Client: The target is a carboxypeptidase regulatory-like domain-containing protein from Gimesia: MRKLFLRTNRCLFSGFFLVLPLLAGCGNSDELPTGEVHGVVKYQGKPLPSGSVTFIPDGPGKAASGEIQADGSYTLTTYSQGDGATIGGHKVMIISEKDTSELPAESAAANVDLSLIPEKYGMSPKTSGLTAEVKEGDNEINFDLE

The starting design is a 65-residue minibinder: MPIYEEYFMEEFKELLDKFRKKEGADNPEYQAHMKMYQKLENGEMNHETFRQMQRIILRLRKKTQ

Predicted complex (target, then binder):
């Protein structure tokens, strides 16, 4: 309804976050509400230089994932890049492997153990023992692995 | 199959589809990863094959971003 912009006092918007009405209008997607998530993963006190973080929702929704950067930082994506994870509780799995995307497939598939952390963190939600709570807005969630 | 394994299997398939569109169905890496996907789908899921899937997912995320 592009013509609706004209009628309804949109022009007298001043110093208010009237922008919020546009956000509320998108609440009818098939996607569940998300909160942005970022943080740092450490192993034995040092930033983990590579790997992946996966948030598995306790309730309905889709899992979120993100790549761990060289400084140990990560962000999560569920539906659209950088949107984070569904609001609520999650079980967390973390794997850490050397990045092999630039290598030939045979080098990456050589079945060399490239893991930088104990496999329990990536085997299952139970063995990982990691959890997180995601709230509306921006969430900073850090992990200190043994 | 536990629900968390299903999430990884779903992502694996999505990444395989992206990789096929980008590199072609005749690409040898695609064919190898597709064979692994089919083994897992047929119930050959254990500690070692699950870890192999996770490694492939990481690799494909990078190659398809």

How does it sit?

Consultant: Mainly on its first and third helices. From the first, Tyr4, Tyr7 and Phe8 cover the target's strands around Thr54, Ile56 and Met93. From the third, Phe50 meets target Met93 and Met123, Arg51 and Arg55 pair with target Glu97, and Arg59 reaches the target loop at Thr100. All structures and binding effects here are computed predictions, not measurements.

Client: What does F50M+R55D+L58K do?

Consultant: Predicted binding is much weaker, with no reliable placement of the binder. Binder Arg55 paired with target Glu97, which aspartate could repel, and Phe50 and Leu58 supplied the binder with hydrophobic packing. No single substitution can be blamed.

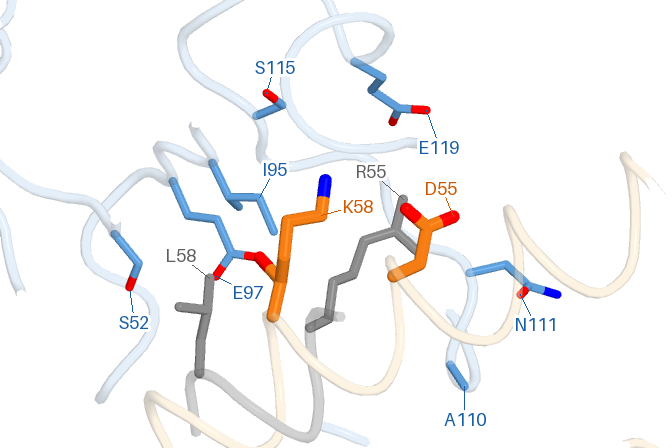
L58K and R55D near target Ile95 and Glu97, with old side chains gray, new ones orange and target residues blue. Throughout, dashed lines are the polar contacts of just the one model drawn; the text follows the consensus of the predictions, so the two can differ.

Client: And E11S, in the first helix?

Consultant: It is predicted to improve binding and becomes the working design. The glutamate only grazed target Ser65, and serine makes no lasting contact. The benefit may be indirect, since binder Tyr7 now hydrogen-bonds to target Ser65 instead of Gly61.

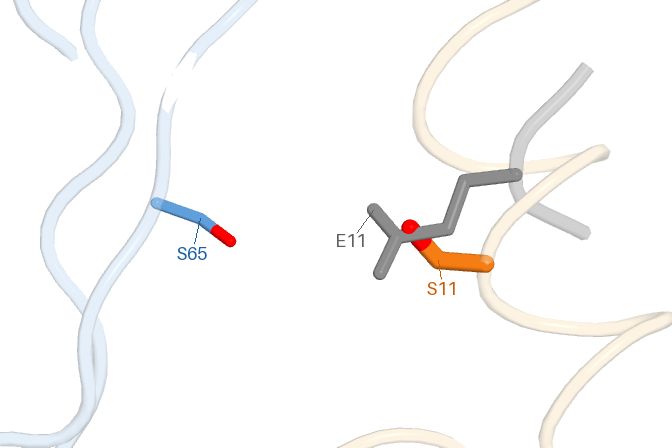
E11S beside target Ser65.

Client: What about R51K?

Consultant: Predicted binding is essentially unchanged, so arginine stays. The salt bridge moves from target Glu97 to Glu119, apparently an even trade.

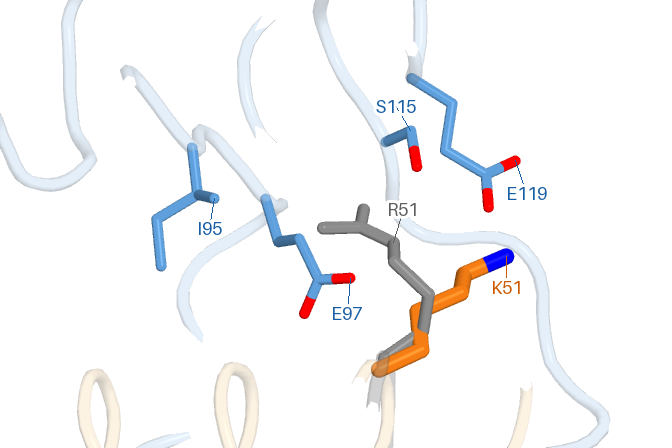
R51K with target Glu97 and Glu119.

Client: How does F8R fare?

Consultant: It is computed to be strongly unfavorable. Arginine hydrogen-bonds to the backbone of target Gly122 and Met123, but target Met93 loses its packing with binder positions 8 and 50. Polar bonds seem a poor replacement for that hydrophobic cluster.

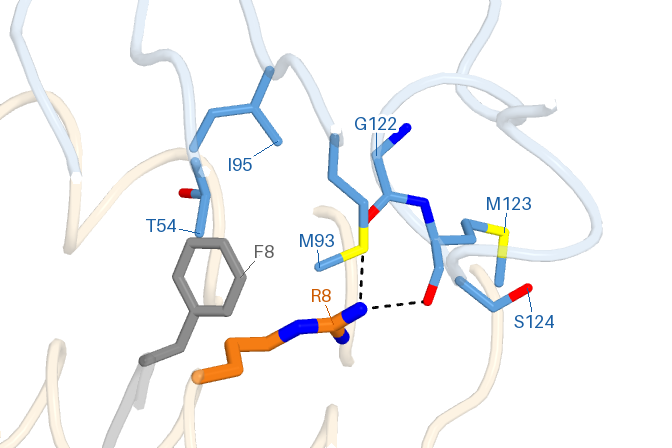
F8R near target Met93, Gly122 and Met123.

Client: What happens with Y4I+Q54N+I56F?

Consultant: This variant is far inferior by the score and yields no trustworthy complex. Binder Tyr4 lay across target Ile56, Met93, Ser124 and Pro125, and binder Gln54 bonded to the target's Gly122 backbone. Shorter side chains may not reach, though the substitution at binder position 56 could also contribute.

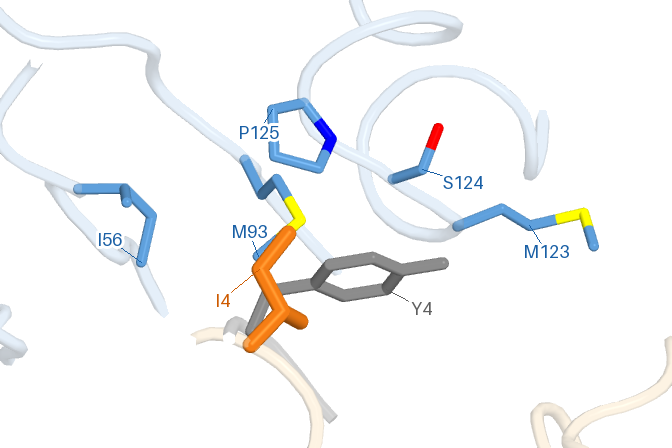
Y4I among target Ile56, Met93, Ser124 and Pro125.

Client: And Y4M+R51Y+L58M?

Consultant: Predicted binding is about the same, and the working design stands. Binder Met4 keeps only target Ile56 and Pro125, while binder Met58 preserves leucine's contacts. Binder Tyr51 exchanges a salt bridge for packing against target Ile95, Glu119, Gly122 and Met123. Gains and losses may cancel.

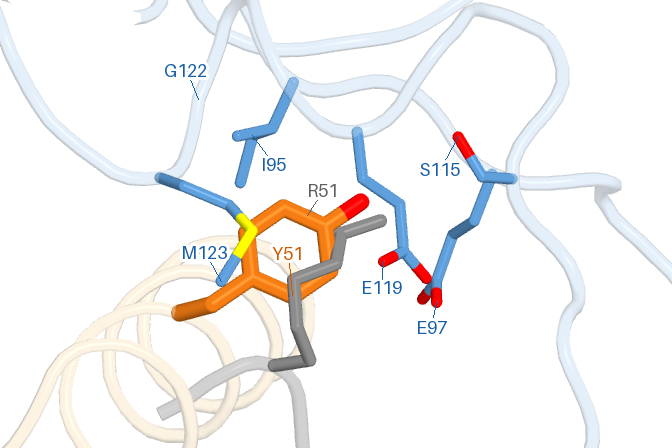
R51Y near target Ile95, Glu97, Glu119 and Met123.

Client: What does F8H give?

Consultant: Predicted binding is reduced. Histidine still rests against target Met93, but its more polar ring probably suits methionine less well than phenylalanine does.

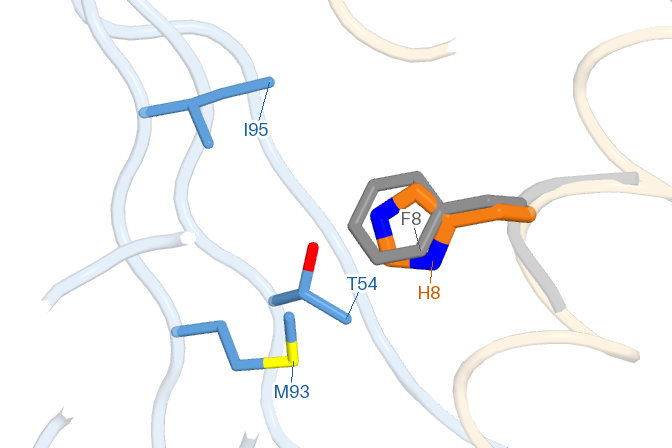
F8H with target Thr54, Met93 and Ile95.

Client: How about R51H+R55M+R59M?

Consultant: It is predicted to impair binding severely. Binder position 51 loses its salt bridge, and the hydrogen bonds from binder Arg55 and Arg59 to the target backbone between Thr100 and Val112 disappear. Methionine side chains cannot donate such bonds, which plausibly explains part of the combined loss.

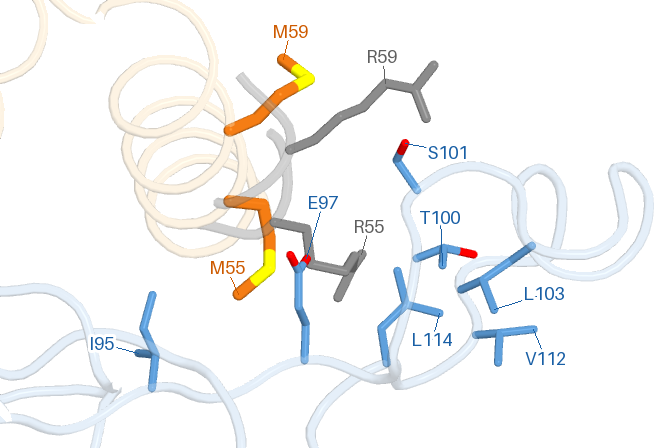
R55M and R59M near target Glu97, Thr100, Leu103 and Val112.

Client: What is the effect of I56L?

Consultant: Predicted binding is effectively unchanged, and it is not kept. Binder Ile56 only brushes target Ala108, and leucine finds no stable partner.

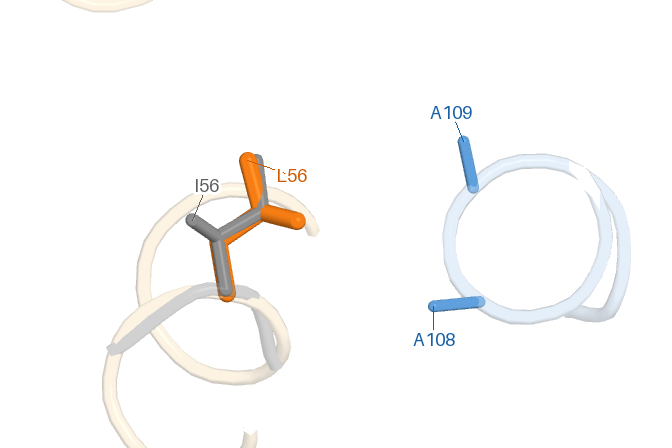
I56L beside target Ala108 and Ala109.

Client: And F50L?

Consultant: That is computed to be unfavorable. Phenylalanine spanned target Met93 and Met123, whereas leucine reaches only Met123. Size or ring shape seems to matter along with hydrophobicity.

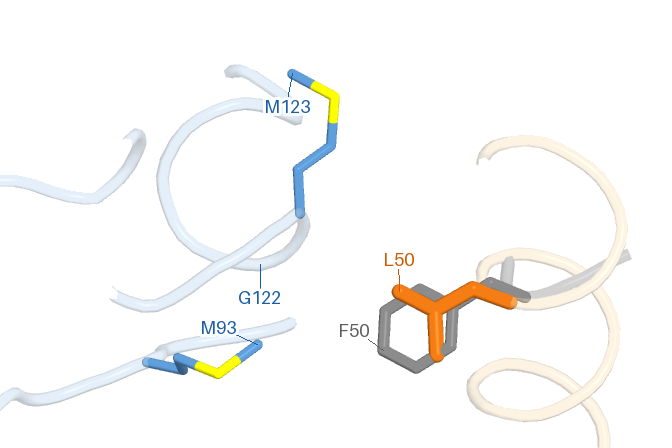
F50L with target Met93 and Met123.

Client: Where does Q52K land?

Consultant: About level by the score, so glutamine stays. It skimmed target residues Ala108 to Asn111, and lysine holds no contact there, so little is lost.

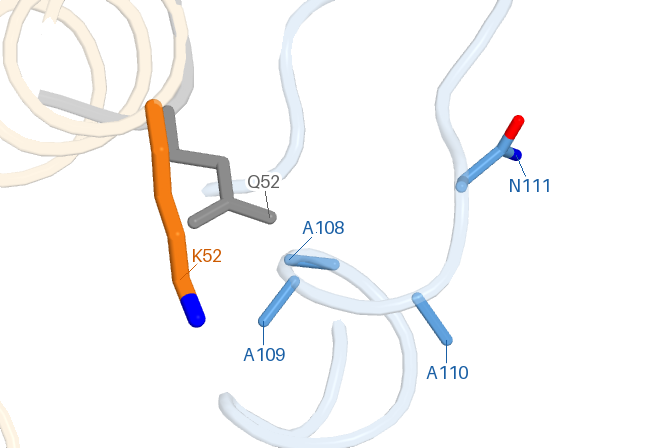
Q52K near target Ala108 through Asn111.

Client: What about Y7H?

Consultant: Predicted binding is much stronger, and it joins E11S in the working design. Like tyrosine, histidine contacts target Thr54 and Ala63 and hydrogen-bonds to Ser65, but it also packs against that serine. Binder Arg61 gains a salt bridge to target Glu67. The smaller ring may fit better, though these modest changes do not fully explain so large a gain.

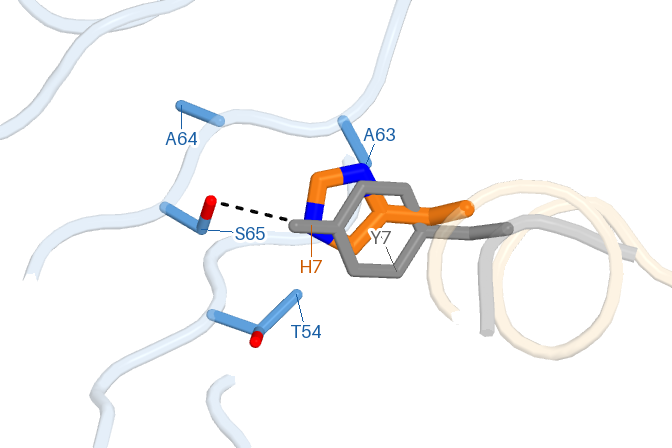
Y7H against target Thr54, Ala63 and Ser65.

Client: How does F8L+R51E+K62N compare?

Consultant: It is far inferior by the score, with no dependable pose. Binder Arg51 now pairs with target Glu97 and Glu119, so a glutamate there would probably be repelled. Losing the binder's Phe8 ring, or its Lys62 contact with target Asp99, may add to the cost.

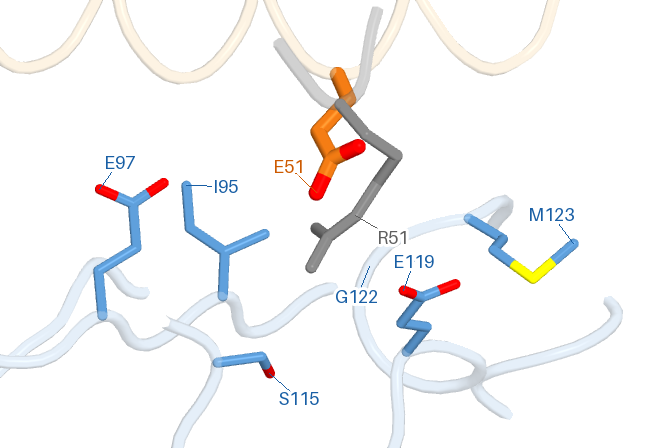
R51E near target Glu97 and Glu119.

Client: And R51K with His7 in place?

Consultant: Predicted binding is again about unchanged, and the variant is set aside. Lysine keeps the salt bridge to target Glu119, while binder Arg55 takes over the one to target Glu97.

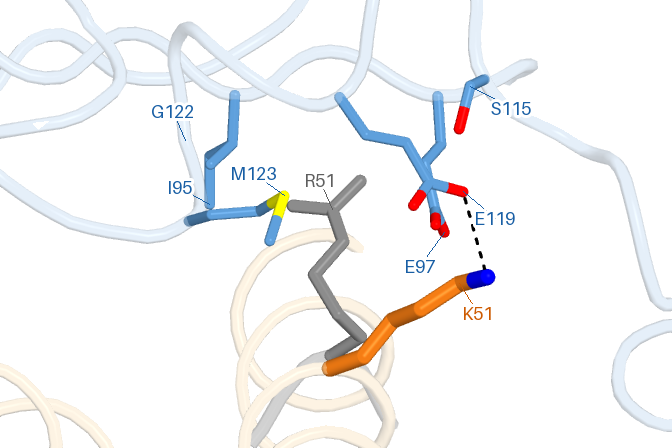
R51K with target Ile95, Glu97 and Glu119.

Client: What comes of Y4P+R55P+L58V?

Consultant: Predicted binding is greatly reduced, and the binder's placement is uncertain. Prolines remove the binder's Tyr4 and Arg55 side chains and may distort both helices. Valine may also fall short of the target surface from Ile95 to Glu97 that leucine covered. These effects cannot be separated.

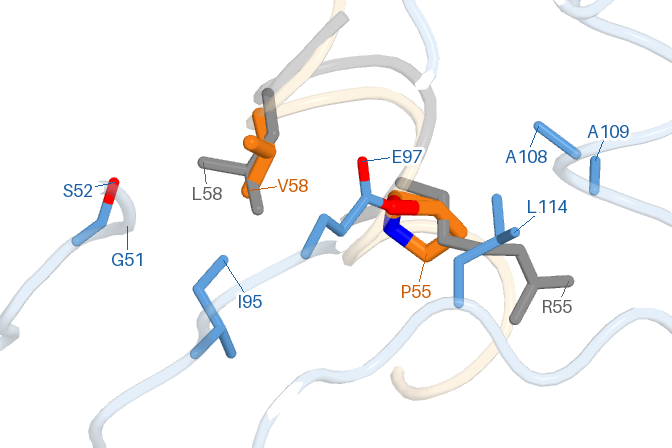
L58V and R55P near target Ile95, Glu97 and Ala108.

Client: What about S11K+R51K+Q52M?

Consultant: It is computed to be favorable, and all three enter the working design. Binder Met52 packs against target Ala110, binder Lys51 pairs with target Glu119, and binder Lys11 just grazes target Ser65. Binder Glu10 also gains a salt bridge to target Lys62. R51K alone was neutral, so the gain probably involves one or both of the others.

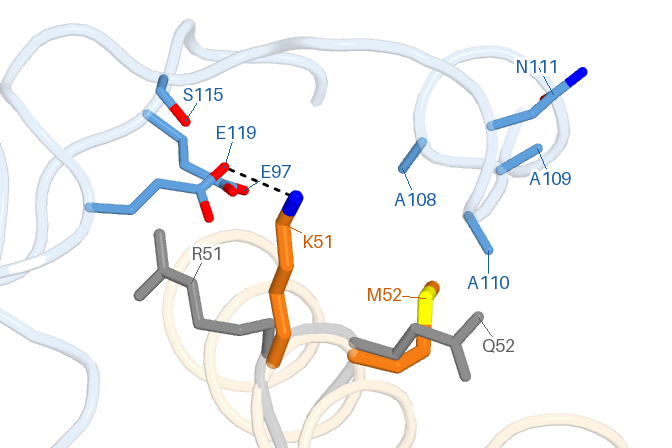
R51K and Q52M near target Glu119 and Ala110.

Client: And H7F?

Consultant: Predicted binding is weaker, so histidine stays. Phenylalanine covers the same target residues but cannot hydrogen-bond to Ser65, and binder Glu10 loses its salt bridge. Since tyrosine made that hydrogen bond too, histidine's advantage probably combines polarity with compact size.

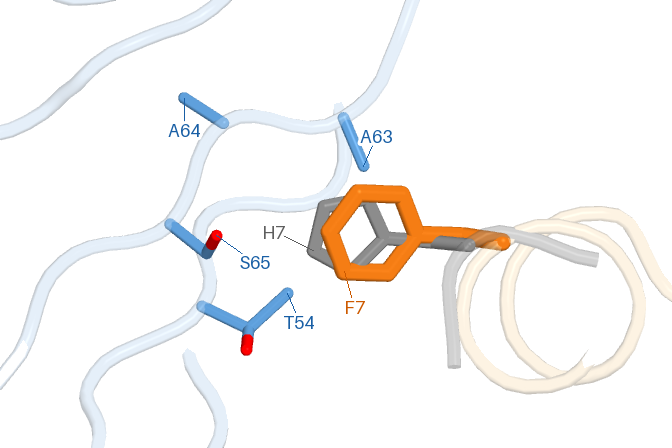
H7F against target Thr54, Ala63 and Ser65.

Client: Which design is best overall?

Consultant: The one carrying Y7H+E11K+R51K+Q52M relative to the start. It is far superior to the starting design by the score, and its interface is confidently predicted: MPIYEEHFMEKFKELLDKFRKKEGADNPEYQAHMKMYQKLENGEMNHETFKMMQRIILRLRKKTQ

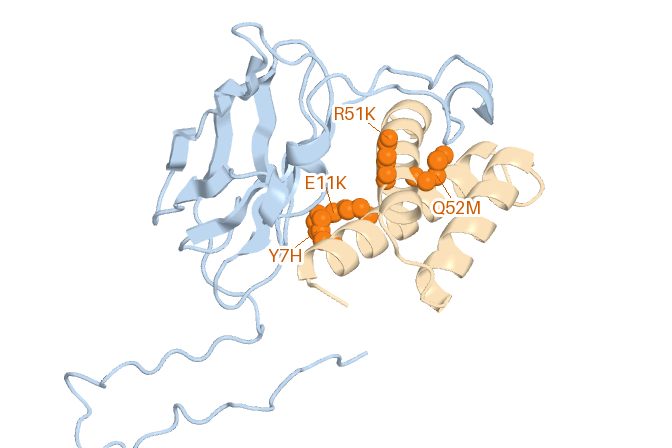
The final complex, with the target pale blue, the binder pale orange and the side chains of Y7H+E11K+R51K+Q52M as orange spheres.

Client: So what does this target want from a binder?

Consultant: The predictions favor phenylalanines at binder positions 8 and 50 against target Met93, and a compact, hydrogen-bonding histidine at binder position 7 beside target Ser65. Single substitutions support all three.

They also favor keeping binder Arg55 and Arg59, which bond to the target backbone, along with Gln54 and sizeable packing residues at binder positions 4 and 58, although that evidence comes from combined substitutions. Binder position 51 takes arginine or lysine about equally, and tyrosine is tolerated in one combination. Binder positions 11, 52 and 56 lie at the edge and allow more variety, with serine preferred to glutamate at 11.

The predictions argue against polar residues at position 8 and leucine at 50. Less directly, they disfavor acidic side chains facing target Glu97 and Glu119, and prolines in the contacting helices.